# Single mutations in a nanobody against a bacterial rRNA methyltransferase

## Sequences and numbering

The target is ribosomal RNA large subunit methyltransferase E from bacteria, an enzyme that methylates 23S ribosomal RNA. The sequence used here may be a single domain of it. The binder is a nanobody of 119 residues.

Target sequence: MTRGRDPDHFTRKAKKQGHVARSIYKLEEIDKRWKLLKKGDRVLDLGCSPGSWMQYAVEKVGPSGRVLGIDLKPVQATFPAHAEARVGDIYALDKATIGDSYDVVLSDMAPSTMGDHTTDALRSAGLAEQAIAIADSFCKTNGAMVVKVLEGGEINNLVILMRAMFDKVERLRPEATRTRSTEIFLVGLGRKARKV

Starting nanobody sequence: QVQLVESGGGLVQAGGSLRLSCAASGSILETFFMGWYRQAPGKQRELVATITKRGGTDYADSVKGRFTISRDNAKNTVYLQMNSLKPEDTAVYYCRHIVFVGGRLQQYWGQGTQVTVSS

In silico complex, binder last:
């Protein structure tokens, strides 16, 4: 009798499941550090596919909260009634359609790697800046944001932008992050009120 | 299409002051990030000051306490007041706006204005 399994199929499935678990643990560590997600919170997940962070957020906010994920790619996972993964362009969001009063905005977007660290870091900084810009429209006063970025020369510029929006900005490299990865997370706390 | 025109640069002695202006050709009501960047010869461009749509501001550590960003929405203009200037502030200064247009993020850059601080 053969080994009974296609090694390529099992390997691909195991890798996908491992990425989901690792991604969930990254957000869990961030949330534990600063208690970002609370029961009743409204959460916006930018670039939510495959849905790992949504799975964690749904459990933390509970049925009295809401989780909306938006990605060009559909999410295959099933969610409770208080969560929705919507196919859409995060750069074309409309406040009239999705509201603008989110307690937490999440972004775990990264560029496709090109093998050149400097180029990948610049692309990552661009994605992070765009997520921060979107959060300006959707993150409510006193809300929070988490954004992934690859370490590089542009980090200080992103921190300046986030400090203009949030009372406090923290950096974290989660324990679940692969040793070779240069990813870090910027965490904005206390979305500043509008100055008149 | 928004155009940005910087002005107010020039030559100044250390300890002096300059005020940079960035006039936009159209409304800045939907501009959510307005910032001043600088680039010295042989150096990477750096963000030195930003103001958001909500009026929040922040600065690079190297200029904090000396530079002040502000805006006048009626004139569609962003300002950078630069005090206690040092030779290391010598650079080309660029203004940048990031704007939602038609549901898309667009960025706009000015052509730059030279600031030279002599010792």

Both chains are numbered sequentially from their first residue, so nanobody positions do not follow an antibody numbering scheme.

## The site

The effects on binding are predictions, obtained by scoring interfaces that were themselves modelled; neither the structures nor the outcomes are measured.

The nanobody meets a surface built from helices and loops of the target. One part is largely nonpolar, with target residues I132, A133, I160, L161, A164 and M165. Around it lie charged groups: the acidic D89, E129 and D136, and the basic K95, R163, R191, K192 and R194.

In the starting model, F32 and F33 of CDR1 pack on the helix around A133, with F33 also reaching L161 and M165. Framework residue L47 packs on N157, I160 and L161. CDR2 runs from T50, over I160 and L161, to R54, which sits among the basic residues near the target's C-terminal end. CDR3 contributes two salt bridges, R96 with E129 and R104 with D89, and L105 packs on Q130 and A133.

Each design below carries one mutation and is compared with the template, the best-ranked design up to that point.

## I98V

The first mutation, I98V, trims a CDR3 side chain that packs on target residue E129. According to the prediction, the I98V variant binds the target no differently from the template, which is kept. V98 has no steady contact with the target. F32 gains packing on I132, while F33 loses its packing on I132, A133 and M165. Valine is only slightly smaller than isoleucine and equally nonpolar, which may be why so little changes overall.

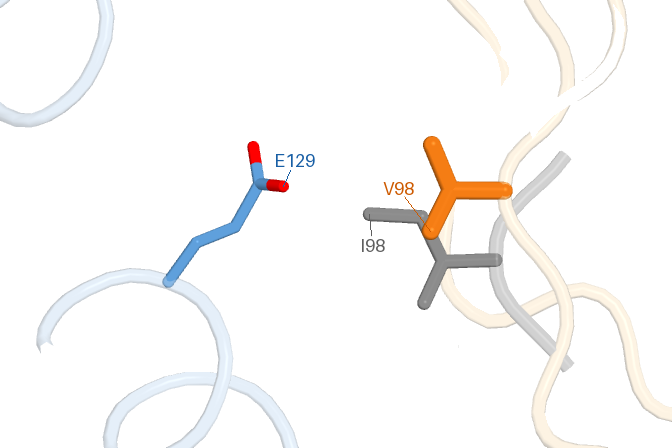
Close-up of I98V near target residue E129, with the old side chain in gray, the new one in orange and the target's residue in blue. Only one of the repeated predictions is pictured each time, with dashes for its possible hydrogen bonds; the text counts only contacts that most of the models share.

## D58F

D58, near the end of CDR2, packs on I160, R163 and A164 of the target. D58F replaces this acidic side chain with a large aromatic one. The D58F variant will presumably show much weaker predicted binding than the template, which stays in place. The model does not settle on a reliable placement for this variant, so its contacts cannot be read. A plausible reason is bulk: phenylalanine may be too large for a position this close to the helix.

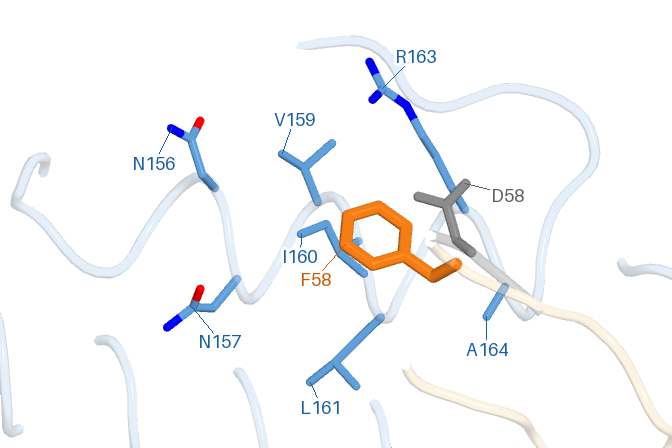
Close-up of D58F, laid onto the template's pose, with target residues including I160, L161, R163 and A164.

## R54W

R54 in CDR2 is densely connected. Its side chain hydrogen-bonds to T141 and to the backbone of K192, and packs on R191 and R194 despite the like charges. Its backbone pairs with that of K195. R54W exchanges the charged side chain for a large aromatic one. Flag on R54W: a possible no-op for affinity, and the template is unchanged. In the model, W54 hydrogen-bonds to D136 and packs on R194, K195 and V196. Broad aromatic packing, without a positive charge beside the arginines, may compensate for the lost hydrogen bonds.

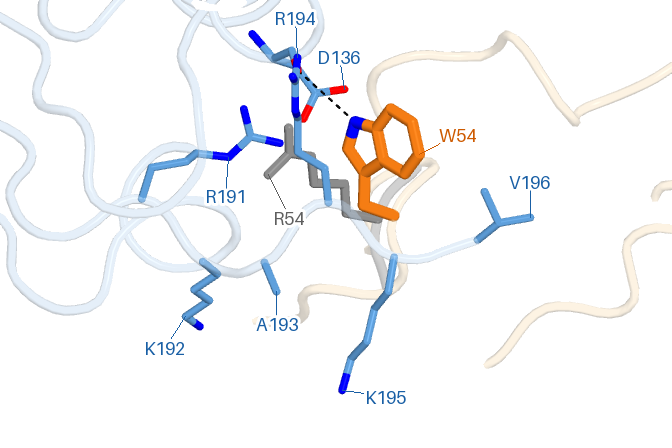
Close-up of R54W with target residues including D136, R191, K192, R194 and K195.

## G103R

G103 in CDR3 comes near Y91 and A92 of the target but makes only marginal contact. G103R puts a long, positively charged side chain there. According to the prediction, the G103R variant binds about as well as the template, so the template is retained. R103 now packs on A92, and elsewhere K53 comes close to the like-charged R194. The new arginine finds no acidic partner in the model, which may explain why its extra reach brings no predicted benefit.

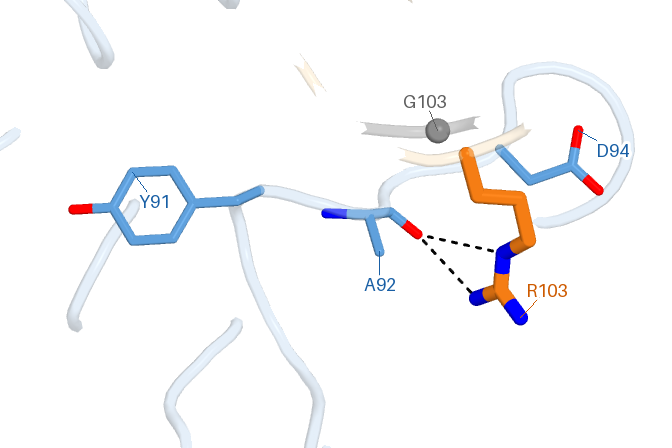
Close-up of G103R with target residues Y91, A92 and D94.

## D58A

This mutation returns to position 58, where the aspartate packs on I160, R163 and A164. D58A cuts the side chain down to a single methyl group. The D58A variant will presumably show stronger predicted binding than the template, and it becomes the new template. A58 packs on the same three target residues, so the list of contacts does not account for the gain. One possible reason is that a small nonpolar group sits more comfortably against I160 and A164 than a charged one.

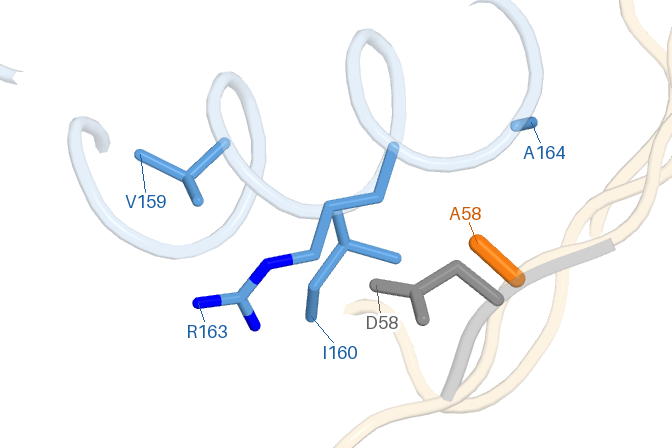
Close-up of D58A with target residues V159, I160, R163 and A164.

## Q106V

Q106, late in CDR3, has no steady contact with the target. Q106V makes the side chain nonpolar. Flag on Q106V: probably neutral for affinity, and the template is not replaced. V106 makes no steady contact either. Elsewhere, F32 gains packing on D136 and D61 forms a salt bridge with R163, while the salt bridge from R104 to D89 disappears and K53 is no longer close to K95. A side chain that does not touch the target has little direct means of changing binding.

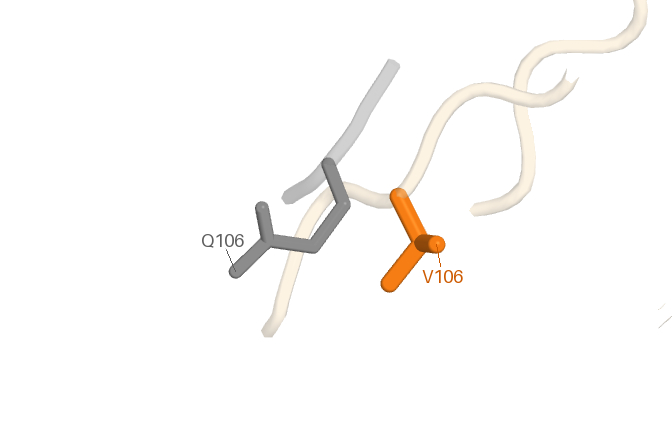
Close-up of Q106V, where no target residue is close enough to be drawn.

## G56N

G56 in CDR2 lies near A164 of the target and barely makes contact. G56N adds a short polar side chain. According to the prediction, the G56N variant binds the target better than the template, and the mutation is carried forward alongside D58A. N56 packs on K192. The likely reason is simple: a compact, uncharged polar group adds contact beside a lysine, where glycine has no side chain to offer.

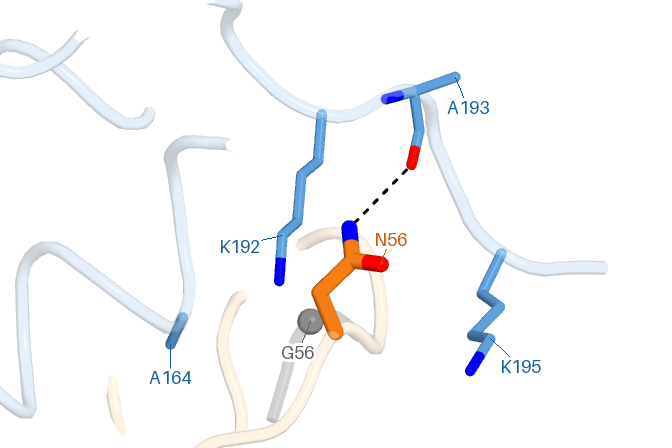
Close-up of G56N with target residues A164, K192, A193 and K195.

## N56Y

The next mutation replaces the new asparagine, which packs on K192, with a larger aromatic residue that carries a hydroxyl group. The N56Y variant will presumably show weaker predicted binding than the template, which keeps N56. Locally, Y56 touches more: it packs on K192, A193 and K195 and hydrogen-bonds to the backbone of A193, and G55 gains a backbone hydrogen bond to K195. Nearby, however, R54 loses its side-chain hydrogen bonds to T141 and to the backbone of C139, and K53 loses its backbone hydrogen bond to R194. The bulk of tyrosine may disturb these neighbors at a greater cost than its own contacts repay.

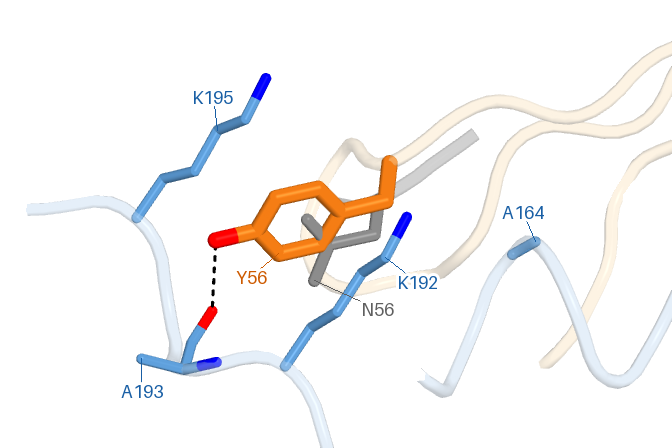
Close-up of N56Y with target residues A164, K192, A193 and K195.

## Q107Y

Q107, near the end of CDR3, lies at the edge of the interface, just within reach of E129 and Q130. Q107Y enlarges it to an aromatic side chain. Flag on Q107Y: no clear change in affinity expected, and the template stands. Y107 does pack on E129 and Q130. Both are polar residues, so an aromatic ring may gain little by covering them.

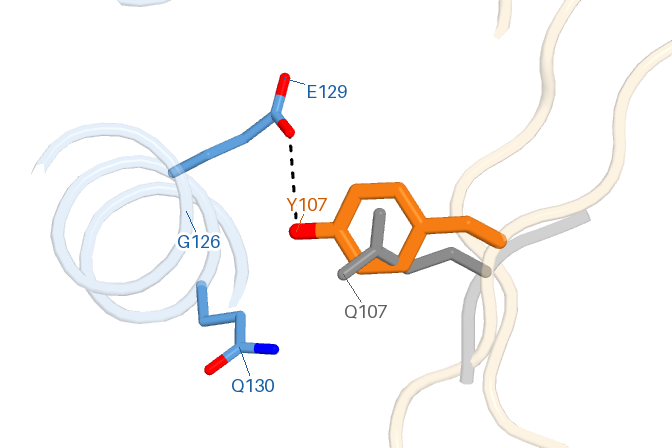
Close-up of Q107Y with target residues G126, E129 and Q130.

## R54K

In the current template, R54 hydrogen-bonds through its side chain to T141 and to the backbones of C139 and K192, besides packing on R191 and R194. R54K keeps the positive charge but changes the group that bears it. According to the prediction, the R54K variant binds the target far worse than the template, which keeps its arginine. The modelled pose shifts, K54 has no steady contact with the target, and K53 loses its backbone hydrogen bond to R194. Lysine can form fewer hydrogen bonds than arginine, and it lacks the broad aromatic surface of tryptophan, so it may be unable to hold this place in either way.

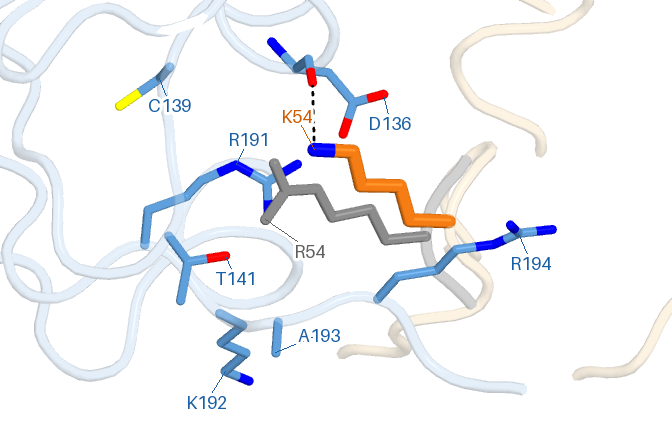
Close-up of R54K with target residues including D136, C139, T141, K192 and R194.

## F33P

F33 in CDR1 packs on I132, A133, D136, L161 and M165. F33P replaces this large aromatic side chain with a small, rigid one. The F33P variant will presumably show predicted binding on par with the template, which is left as it is. P33 packs only on A133, although T52 gains packing on M165. The contacts do not explain why such a loss of packing costs nothing in the prediction.

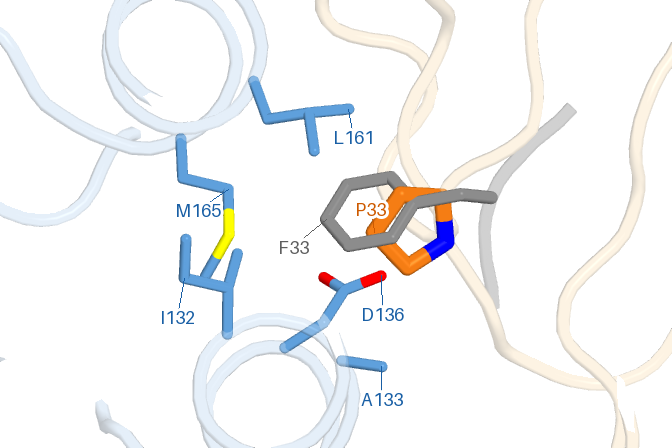
Close-up of F33P with target residues I132, A133, D136, L161 and M165.

## K53D

K53 in CDR2 makes backbone hydrogen bonds to D136 and R194, while its positive side chain lies close to the like-charged K95. K53D reverses the charge. Flag on K53D: a possible no-op for affinity, with no change of template. D53 forms a salt bridge with R194 and keeps the backbone hydrogen bond to it, but the one to D136 is gone. The benefit of the salt bridge may be offset by placing a negative charge in the neighborhood of D136.

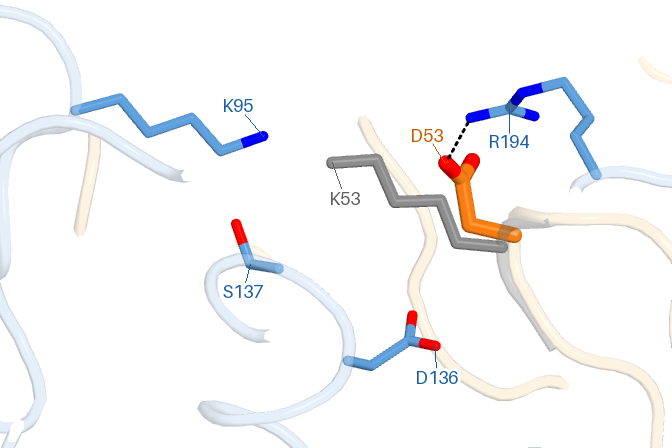
Close-up of K53D with target residues K95, D136, S137 and R194.

## T50L

T50, at the start of CDR2, packs on L161. T50L makes the side chain larger and fully nonpolar. According to the prediction, the T50L variant binds the target worse than the template, so T50 remains. L50 packs on both I160 and L161, F32 gains packing on I132 and L161, and D61 forms a salt bridge with R163. In exchange, R54 loses its hydrogen bond to the backbone of C139, I98 no longer packs on E129, and K53 moves away from K95. The larger side chain may crowd a closely packed spot and unsettle its surroundings.

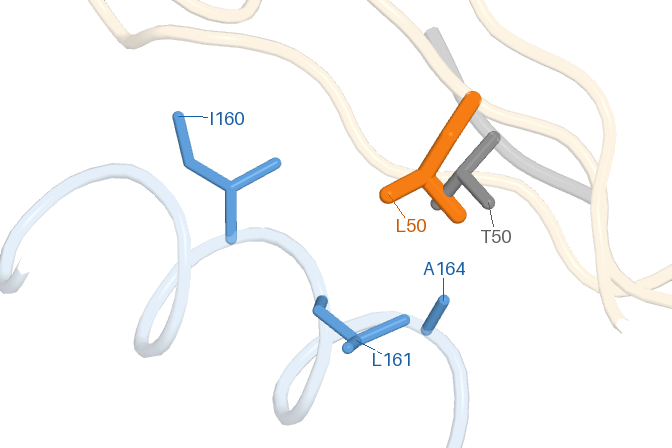
Close-up of T50L with target residues I160, L161 and A164.

## T50Q

The same threonine, still packing on L161, is now replaced by a longer polar residue. The T50Q variant will presumably show much weaker predicted binding than the template, which is again unchanged. The model gives no dependable placement for it, so no contacts can be assigned to Q50. A long polar side chain is likely a poor match for the nonpolar surface around L161.

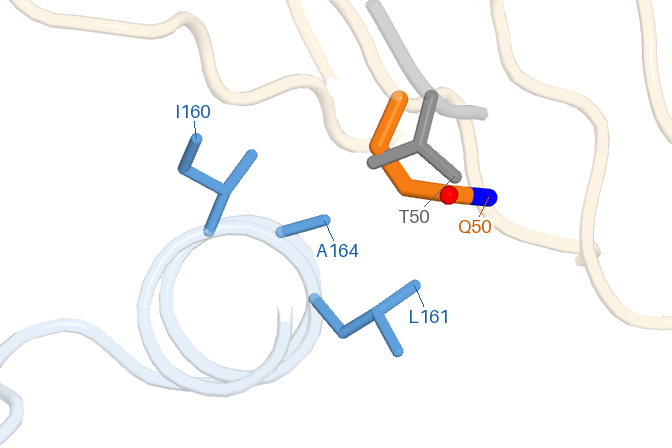
Close-up of T50Q with target residues I160, L161 and A164.

## K53S

K53 still makes its backbone hydrogen bonds to D136 and R194, with its side chain near K95. K53S substitutes a short, neutral, polar side chain. Flag on K53S: a possible affinity gain, and the mutation is carried forward. S53 keeps both backbone hydrogen bonds and adds one from its side chain to D136. The likely reason is that serine removes a positive charge from the vicinity of K95 while remaining able to hydrogen-bond.

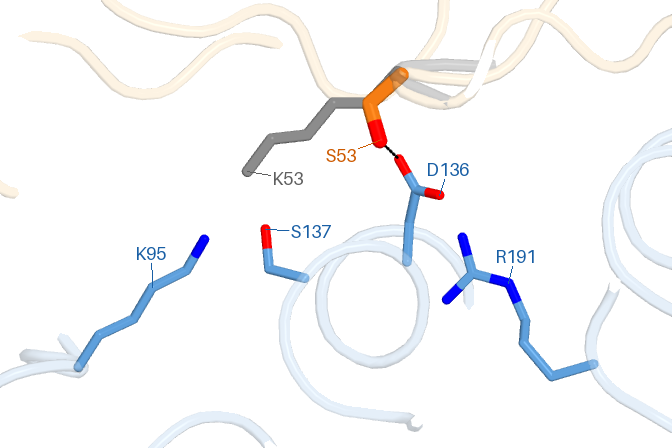
Close-up of K53S with target residues K95, D136, S137 and R191.

## The resulting design

The best-ranked design combines D58A, G56N and K53S, and is predicted to bind far better than the starting nanobody.

Final nanobody sequence: QVQLVESGGGLVQAGGSLRLSCAASGSILETFFMGWYRQAPGKQRELVATITSRGNTAYADSVKGRFTISRDNAKNTVYLQMNSLKPEDTAVYYCRHIVFVGGRLQQYWGQGTQVTVSS

Its modelled interface is confident. A58 packs on I160, R163 and A164, N56 packs on K192 and hydrogen-bonds to the backbone of A193, and S53 holds D136 and R194. R54 keeps its place among T141, R191, K192 and R194, while E30 forms a salt bridge with K95.

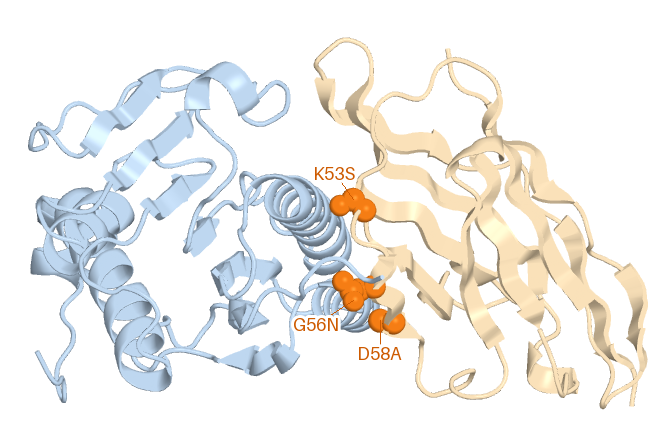
The whole final complex, with the target in pale blue, the binder in pale orange and the side chains that differ from the start as orange spheres.

## What this target wants from a binder

The predictions favor a CDR2 that is compact and carefully matched to its surroundings. Facing I160, R163 and A164, position 58 does best with a small nonpolar side chain: alanine ranks above aspartate, and phenylalanine far below it. At position 50, against L161, threonine is preferred to both the bulkier leucine and the longer, polar glutamine.

Toward the basic end of the site, position 56 favors a modest polar side chain beside K192. Asparagine ranks above both glycine and tyrosine, even though tyrosine makes more contacts of its own. Position 53, between K95, D136 and R194, favors a small neutral polar residue; reversing the charge there brings no predicted gain over lysine. Position 54 needs a side chain that can truly engage the surface. Arginine does so through hydrogen bonds and tryptophan apparently through packing, whereas lysine does neither in the model.

Other positions seem more forgiving. Single changes at 33, 98, 103, 106 and 107 leave predicted binding about the same, although only one substitution was tried at each. The salt bridges from R96 to E129 and from R104 to D89, and the packing of L47, belong to the modelled interface, but no mutation tests them directly.

What the predictions advise against is bulk at 50, 56 or 58, a long polar side chain over L161, and the assumption that a positive charge at 54 is enough by itself. More contacts at one residue are no guarantee of better predicted binding if neighboring hydrogen bonds are lost.